The surface this binder covers is a stretch of beta strands and neighboring loops on an RNase H type-1 domain-containing protein from Lactobacillaceae. The starting design, a 66-residue minibinder, lays two helices across it.

The target sequence is: MYTLYTDAATQPQTGLSAGGILIIHDHQQTQVKTTLQATTNHQAEFETARIGFERLLAVVTDPAQATVLFYTDSQLVSDSLAKHYAKHYQSLVDALLQAQAPFQLVLTQWVPEKQNQGAHTLANQALHSAEGFK

The binder starts as: REESDESLRDKLREMLEEFREEFEWIREQNREGSGDDEEEEEDERMFWSILLRLLERLFRRFLRRR

Here is the predicted structure of the unmutated complex.
């Protein structure tokens, strides 16, 4: 069983975005920080989630027998995955669903931001690193 | 008495045990920061909600296989 937390941070003035990814398995944590192509917070949440599943796939021995508990504080991501639909973000939902496809079972759980602090901290750290001074 | 039924029961039990162990471990990591009664109640509700949804997903897979 694998546990995945993702969160994104976006600087609204510049559109710079970064993501935080926390993978938990066998009482071990893998922390990932990444920059993103997304320029809005909603796009960044989808992109970070996709990258989270791609990074998880790279470390899972047998994804066809793996269960993934995916935690997000984005209601949009959670609802879109449940419905396989997002009016304005369909291509992002499709890419995320495709990244989940190799796994036997993916369960998405929405959590309030206070219960996603690990991924949130990683996302902010990644954003600060990308925001260097002039 | 099919091997698939016994294998599936064992797989279900293993998955639920793994979920419980990992959830309790994550909760213990977070408990060091703050452990008030409201936080514990929220964790318990989340545990049961996830458990029921996991069982529902596994049960639907059983029905489709029939």
């Amino acid at each position: 069983m694998y546990t995945l937390y993702t969160d994104a941070a976006t600087q609204p003035q510049t559109g710079l975005s970064a993501g935080g990814i926390l993978i938990i398995h066998d009482h071990q944590q893998t922390q990932v920080k990444t920059t993103l192509q997304a320029t809005t917070n909603h796009q960044a949440e989808f992109e970070t989630a996709r990258i989270g599943f791609e990074r998880l796939l790279a470390v899972v021995t047998d994804p066809a027998q793996a269960t993934v508990l995916f935690y997000t504080d984005s209601q949009l991501v959670s609802d879109s995955l449940a419905k396989h639909y997002a009016k304005h973000y369909q291509s992002l939902v499709d890419a995320l669903l495709q990244a989940q496809a190799p796994f036997q079972l993916v369960l998405t759980q929405w959590v309030p931001e206070k219960q996603n602090q690990g991924a949130h901290t990683l996302a902010n750290q990644a954003l600060h690193s990308a925001e260097g001074f002039k | 008495r099919e091997e698939s039924d016994e294998s599936l029961r064992d797989k279900l039990r293993e998955m639920l045990e793994e979920f419980r162990e990992e959830f309790e471990w994550i909760r213990e990591q977070n408990r060091e920061g703050s452990g008030d009664d409201e936080e514990e109640e929220e964790d318990e509700r989340m545990f049961w909600s996830i458990l029921l949804r996991l069982l529902e997903r596994l049960f639907r897979r059983f029905l489709r296989r029939r």

All structures and binding outcomes here come from computation, not measurement. Each variant is compared with the template, meaning the best design so far, and swaps are always in the binder.

What does E21D/M46L do to the starting design? It ranks higher and becomes the template. On the first helix, Glu21 only grazed the target's His27, whereas Asp21 has a backbone hydrogen bond with it. On the second, Met46 rested against the target's Val111, and the branched Leu46 lies against Gln109. Either swap could account for the gain.

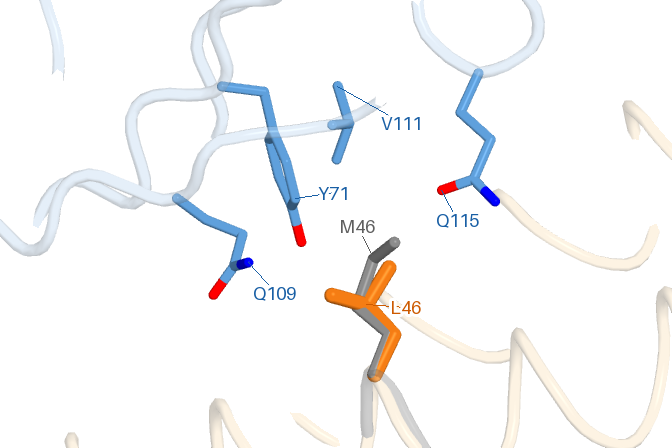
M46L near the target's Tyr71, Gln109, Val111 and Gln115, with the old side chain in gray, the new in orange and target residues in blue. Here and below, any dashes link polar atoms that lie close in one sampled model; the discussion ignores those that don't recur across predictions.

How does E18S/I26A fare? This variant ranks lower. Glu18 hydrogen-bonded to the backbone of the target's Met1, despite sitting near the like-charged Asp26, and serine keeps no steady contact. Ala26 still touches the target's Ile24 but gives up Thr3. Other contacts shift too, including a new hydrogen bond from the binder's Arg27 to the target's Gln115, which apparently cannot make up for the losses.

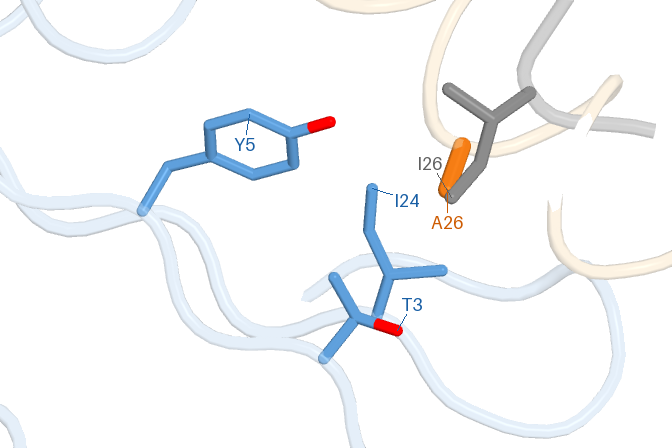
I26A beside the target's Thr3, Tyr5 and Ile24.

What about E18A/E22Q, both on the first helix? The pair is computed to be unfavorable. Ala18 cannot form the side-chain hydrogen bond to the target's Met1. Glu22 bonded to the backbone of the target's His25, Asp26 and His27, while Gln22 turns to Met1, Thr3 and Ile24. A carboxylate is well suited to accepting bonds from backbone NH groups, so the neutral amide may be a poorer match for that turn.

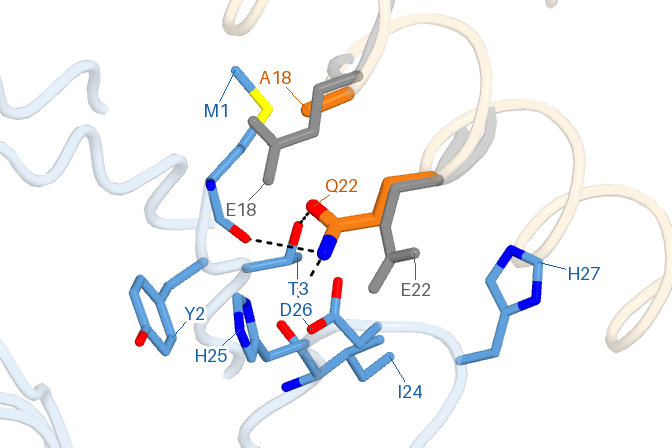
E22Q and E18A with the target's Met1, Thr3 and Ile24 through His27.

Moving to the second helix, what comes of I50V/L58M? The modelled interaction gets stronger, and this becomes the template. Val50 keeps isoleucine's contacts with the target's Leu69, Tyr71 and Gln109, while Met58 only brushes Leu105, which Leu58 had pressed against. Meanwhile the binder's Leu46 gains the target's Tyr71, and Trp25 gains Gln28. The smaller valine may let the helix settle differently, though neither swap is tested alone.

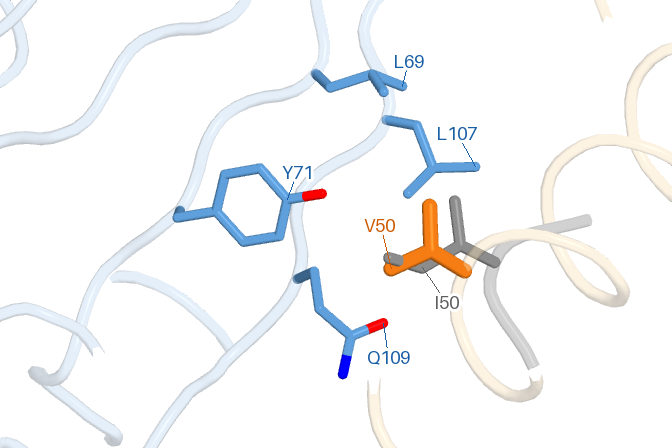
I50V among the target's Leu69, Tyr71, Leu107 and Gln109.

How does the template respond to R13E/W25Y? It ranks far worse, and the binder can no longer be placed with confidence. Arg13 had no steady target contact, but Trp25 spread its ring over the target's Ile24, His27, Gln28 and Gln29. Tyrosine's smaller ring is the likelier culprit, although reversing the charge at position 13 could disturb the binder itself.

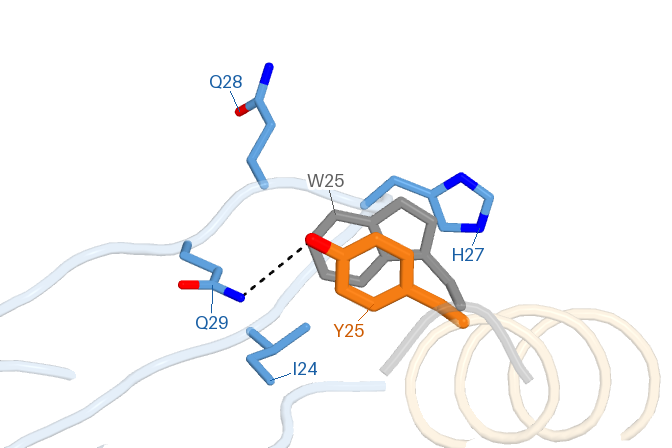
W25Y by the target's Ile24, His27, Gln28 and Gln29.

Next, where does D43N/S49H land? It ranks about the same, so the template stays. Asn43 hydrogen-bonds to the target's Gln115 and His49 to Gln109, where the old residues made only glancing contact. However, the binder's Leu46 and Val50 both lose the target's Tyr71. The new polar bonds may simply be offset by lost packing.

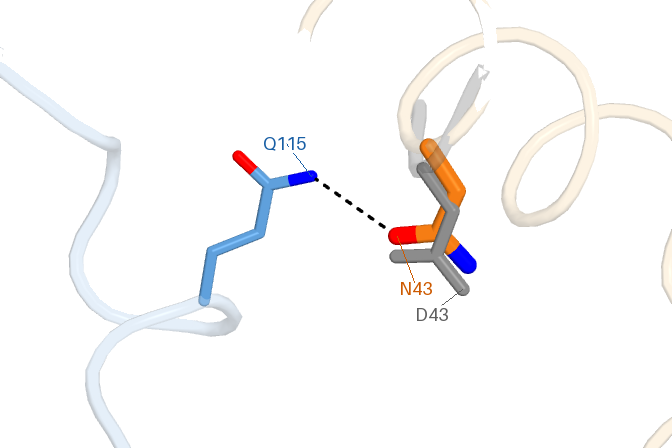
D43N next to the target's Gln115.

What happens with E22D/R53S? The modelled interaction gets much weaker. Aspartate keeps Glu22's charge but is a methylene shorter, and it loses the bonds to the target's His25 to His27 turn. Ser53 still meets the target's Leu107 but lacks arginine's hydrogen bonds to the Thr108 backbone and to Gln109, though the binder's Ser49 picks up the latter. Both positions appear to need reach.

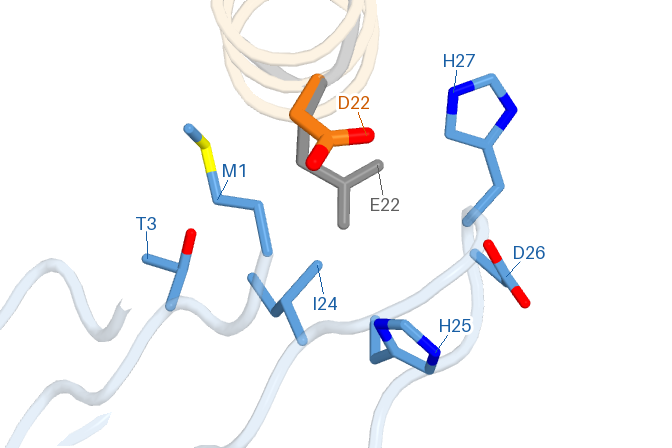
E22D facing the target's Met1, Thr3 and Ile24 through His27.

What is the effect of E18D/I26L? The variant ranks far lower, with no reliable placement on the target. Asp18 may fall short of the target's Met1 backbone. Leucine has isoleucine's size but branches farther from the main chain, which could spoil the fit of position 26 against the target's Thr3 and Ile24.

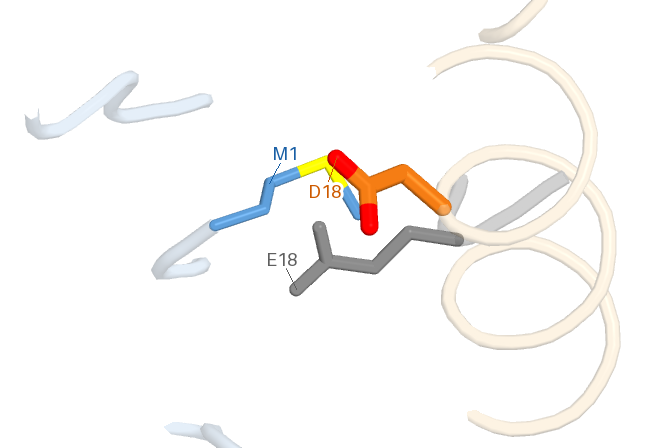
E18D near the target's Met1, with the variant laid onto the template's pose.

And I26V/E42M? This pair is computed to be strongly unfavorable, leaving the binding mode uncertain. Valine keeps Ile26's branching but offers less surface to the target's Thr3 and Ile24. Glu42 only skimmed the target's Lys114 and Gln115, yet methionine removes a negative charge near that lysine. Either loss could matter.

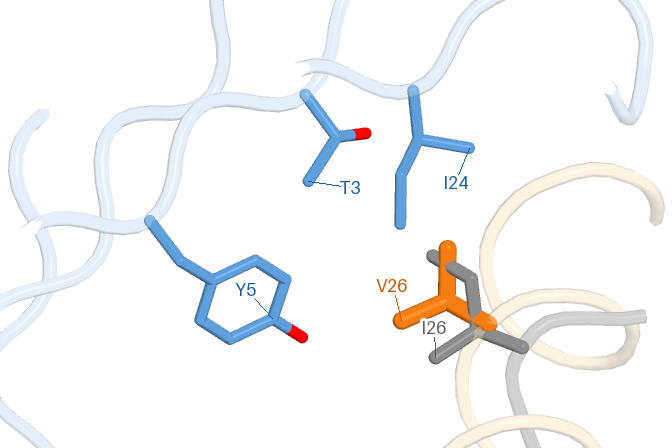
I26V alongside the target's Thr3, Tyr5 and Ile24.

How do the second-helix swaps L54E/R57Q compare? They rank much worse, and no trustworthy complex emerges. Leu54 sat against the target's Leu69 and Leu107, a greasy spot where burying a carboxylate should be costly. Arg57 lay along the target's Leu105 and hydrogen-bonded to the Val106 backbone, a span that glutamine may not manage.

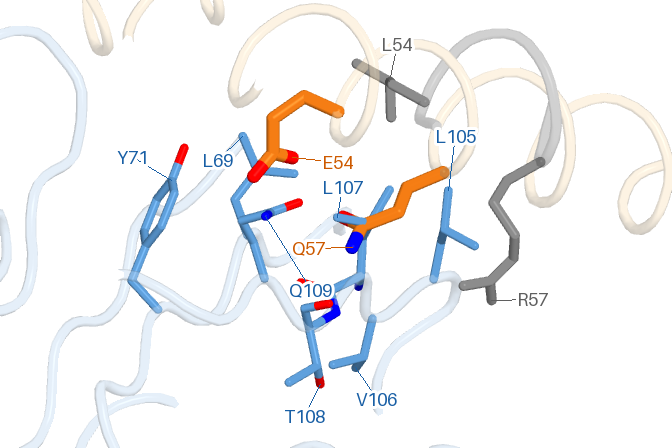
L54E and R57Q, laid onto the template's pose, by the target's Leu69, Tyr71 and Leu105 through Gln109.

What does E18D/D21N bring? The ranking drops sharply, and the binder's position becomes doubtful. Shortening Glu18 again puts its bond to the target's Met1 at risk. Asp21 touches the target's His27 only lightly in this template, so contacts say little about the cost of making it neutral.

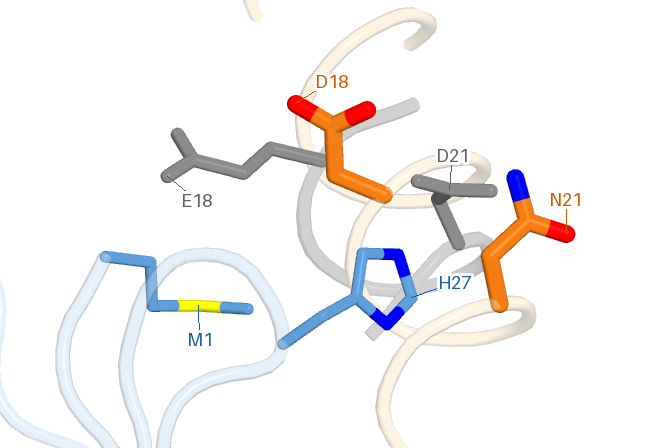
E18D and D21N with the target's Met1 and His27.

How does E18K/F19M turn out? The modelled interaction weakens greatly. Lysine might seem a good partner for the target's nearby Asp26, but it makes only a faint contact with Met1 and loses the backbone bond. Met19 keeps the target's Met1 but not Leu69, which the phenylalanine ring had also covered. The binder's Leu54 comes away from the target's Leu107 as well, suggesting that the disturbance spreads to the other helix.

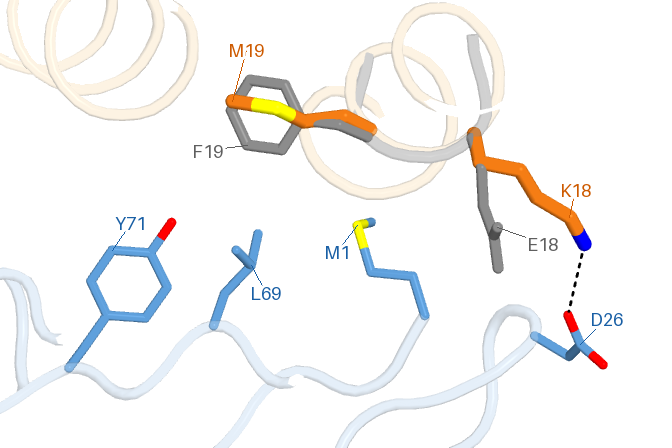
F19M and E18K near the target's Met1, Asp26, Leu69 and Tyr71.

What follows from D21N/D43E? It ranks far below the template, without a dependable pose. Asp21 and Asp43 only grazed the target's His27 and Gln115, respectively, so the contacts do not explain the size of the drop. Both variants containing D21N fare badly, which casts suspicion on that swap without isolating it.

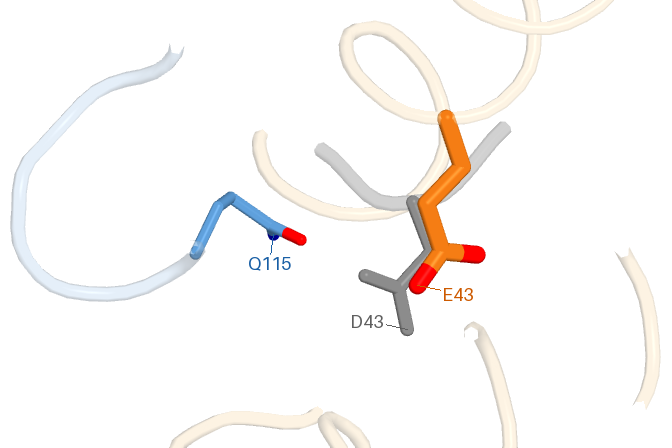
D43E beside the target's Gln115.

Where does D21Y/L54Q rank? Much lower, and the model cannot settle on a placement. Tyrosine puts a bulky ring in place of a small acid near the target's His27. Glutamine is uncharged but still polar, so if position 54 is responsible, the problem is probably the loss of a hydrophobic partner for the target's Leu69 and Leu107.

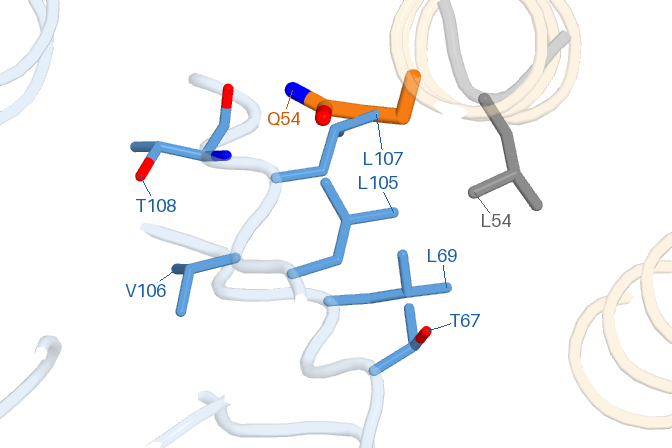
L54Q, laid onto the template's pose, near the target's Thr67, Leu69 and Leu105 through Thr108.

What do we get from D43W/R61Q? The pair is computed to be favorable and becomes the template. Trp43 skims the target's Gln115 just as aspartate did, Gln61 touches the target's Gln104 less than arginine did, and the binder's Trp25 loses the target's Gln28. These contacts do not explain the improvement, which may arise within the binder.

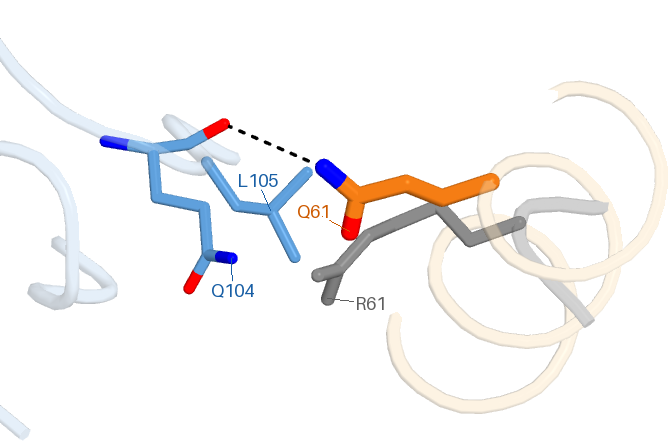
R61Q next to the target's Gln104 and Leu105.

How does W25Y/L46Y perform? It ranks far worse, with no convincing arrangement of the complex. Position 25 again trades away the broad ring that covered the target's Ile24, His27 and Gln29. Leu46 nestled among the target's Tyr71, Gln109 and Val111, where tyrosine may be too bulky. Since W25Y also appeared in an earlier large drop, L46Y need not be the cause.

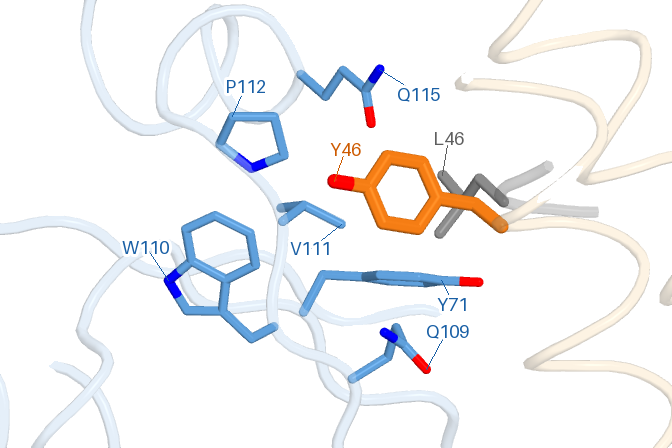
L46Y among the target's Tyr71, Gln109 through Pro112, and Gln115.

The best design overall carries E21D/M46L, I50V/L58M and D43W/R61Q. It ranks far higher than the start, and its interface is predicted with confidence.

Its sequence is: REESDESLRDKLREMLEEFRDEFEWIREQNREGSGDDEEEEEWERLFWSVLLRLLERMFRQFLRRR

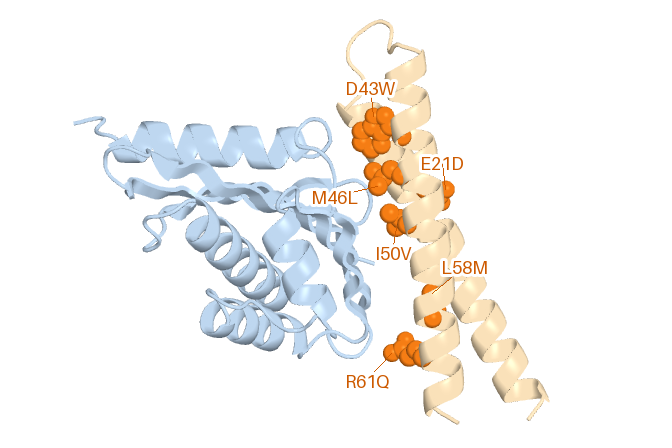
The final complex, with the target in pale blue, the binder in pale orange and side chains that differ from the start as orange spheres.

So what does this target want? The predictions favor a hydrophobic center on its strands. The binder's Phe19 covers the target's Met1 and Leu69, Ile26 meets Thr3, Tyr5 and Ile24, and Trp25 spans Ile24, His27 and Gln29. On the second helix, medium-sized aliphatic side chains suit the surface, with Leu46, Val50 and Leu54 together covering the target's Leu69, Tyr71, Leu107, Gln109 and Val111.

Around that center, the predictions favor long charged side chains that reach the target's backbone: Glu18 to Met1, Glu22 to the His25 to His27 turn, Arg53 to Thr108 and Arg57 to Val106. Keep an acid at binder position 21, near the target's His27, and at 42, which forms a salt bridge with the target's Lys114 in the final model. Binder positions 43, 49, 58 and 61 look more adaptable.

Because every swap came with a partner, the cautions are inferences. The predictions argue against shortening or neutralizing those long side chains, shrinking the rings at 19 and 25, reshaping Ile26 or making position 54 polar. Even conservative swaps at this interface can accompany large predicted losses.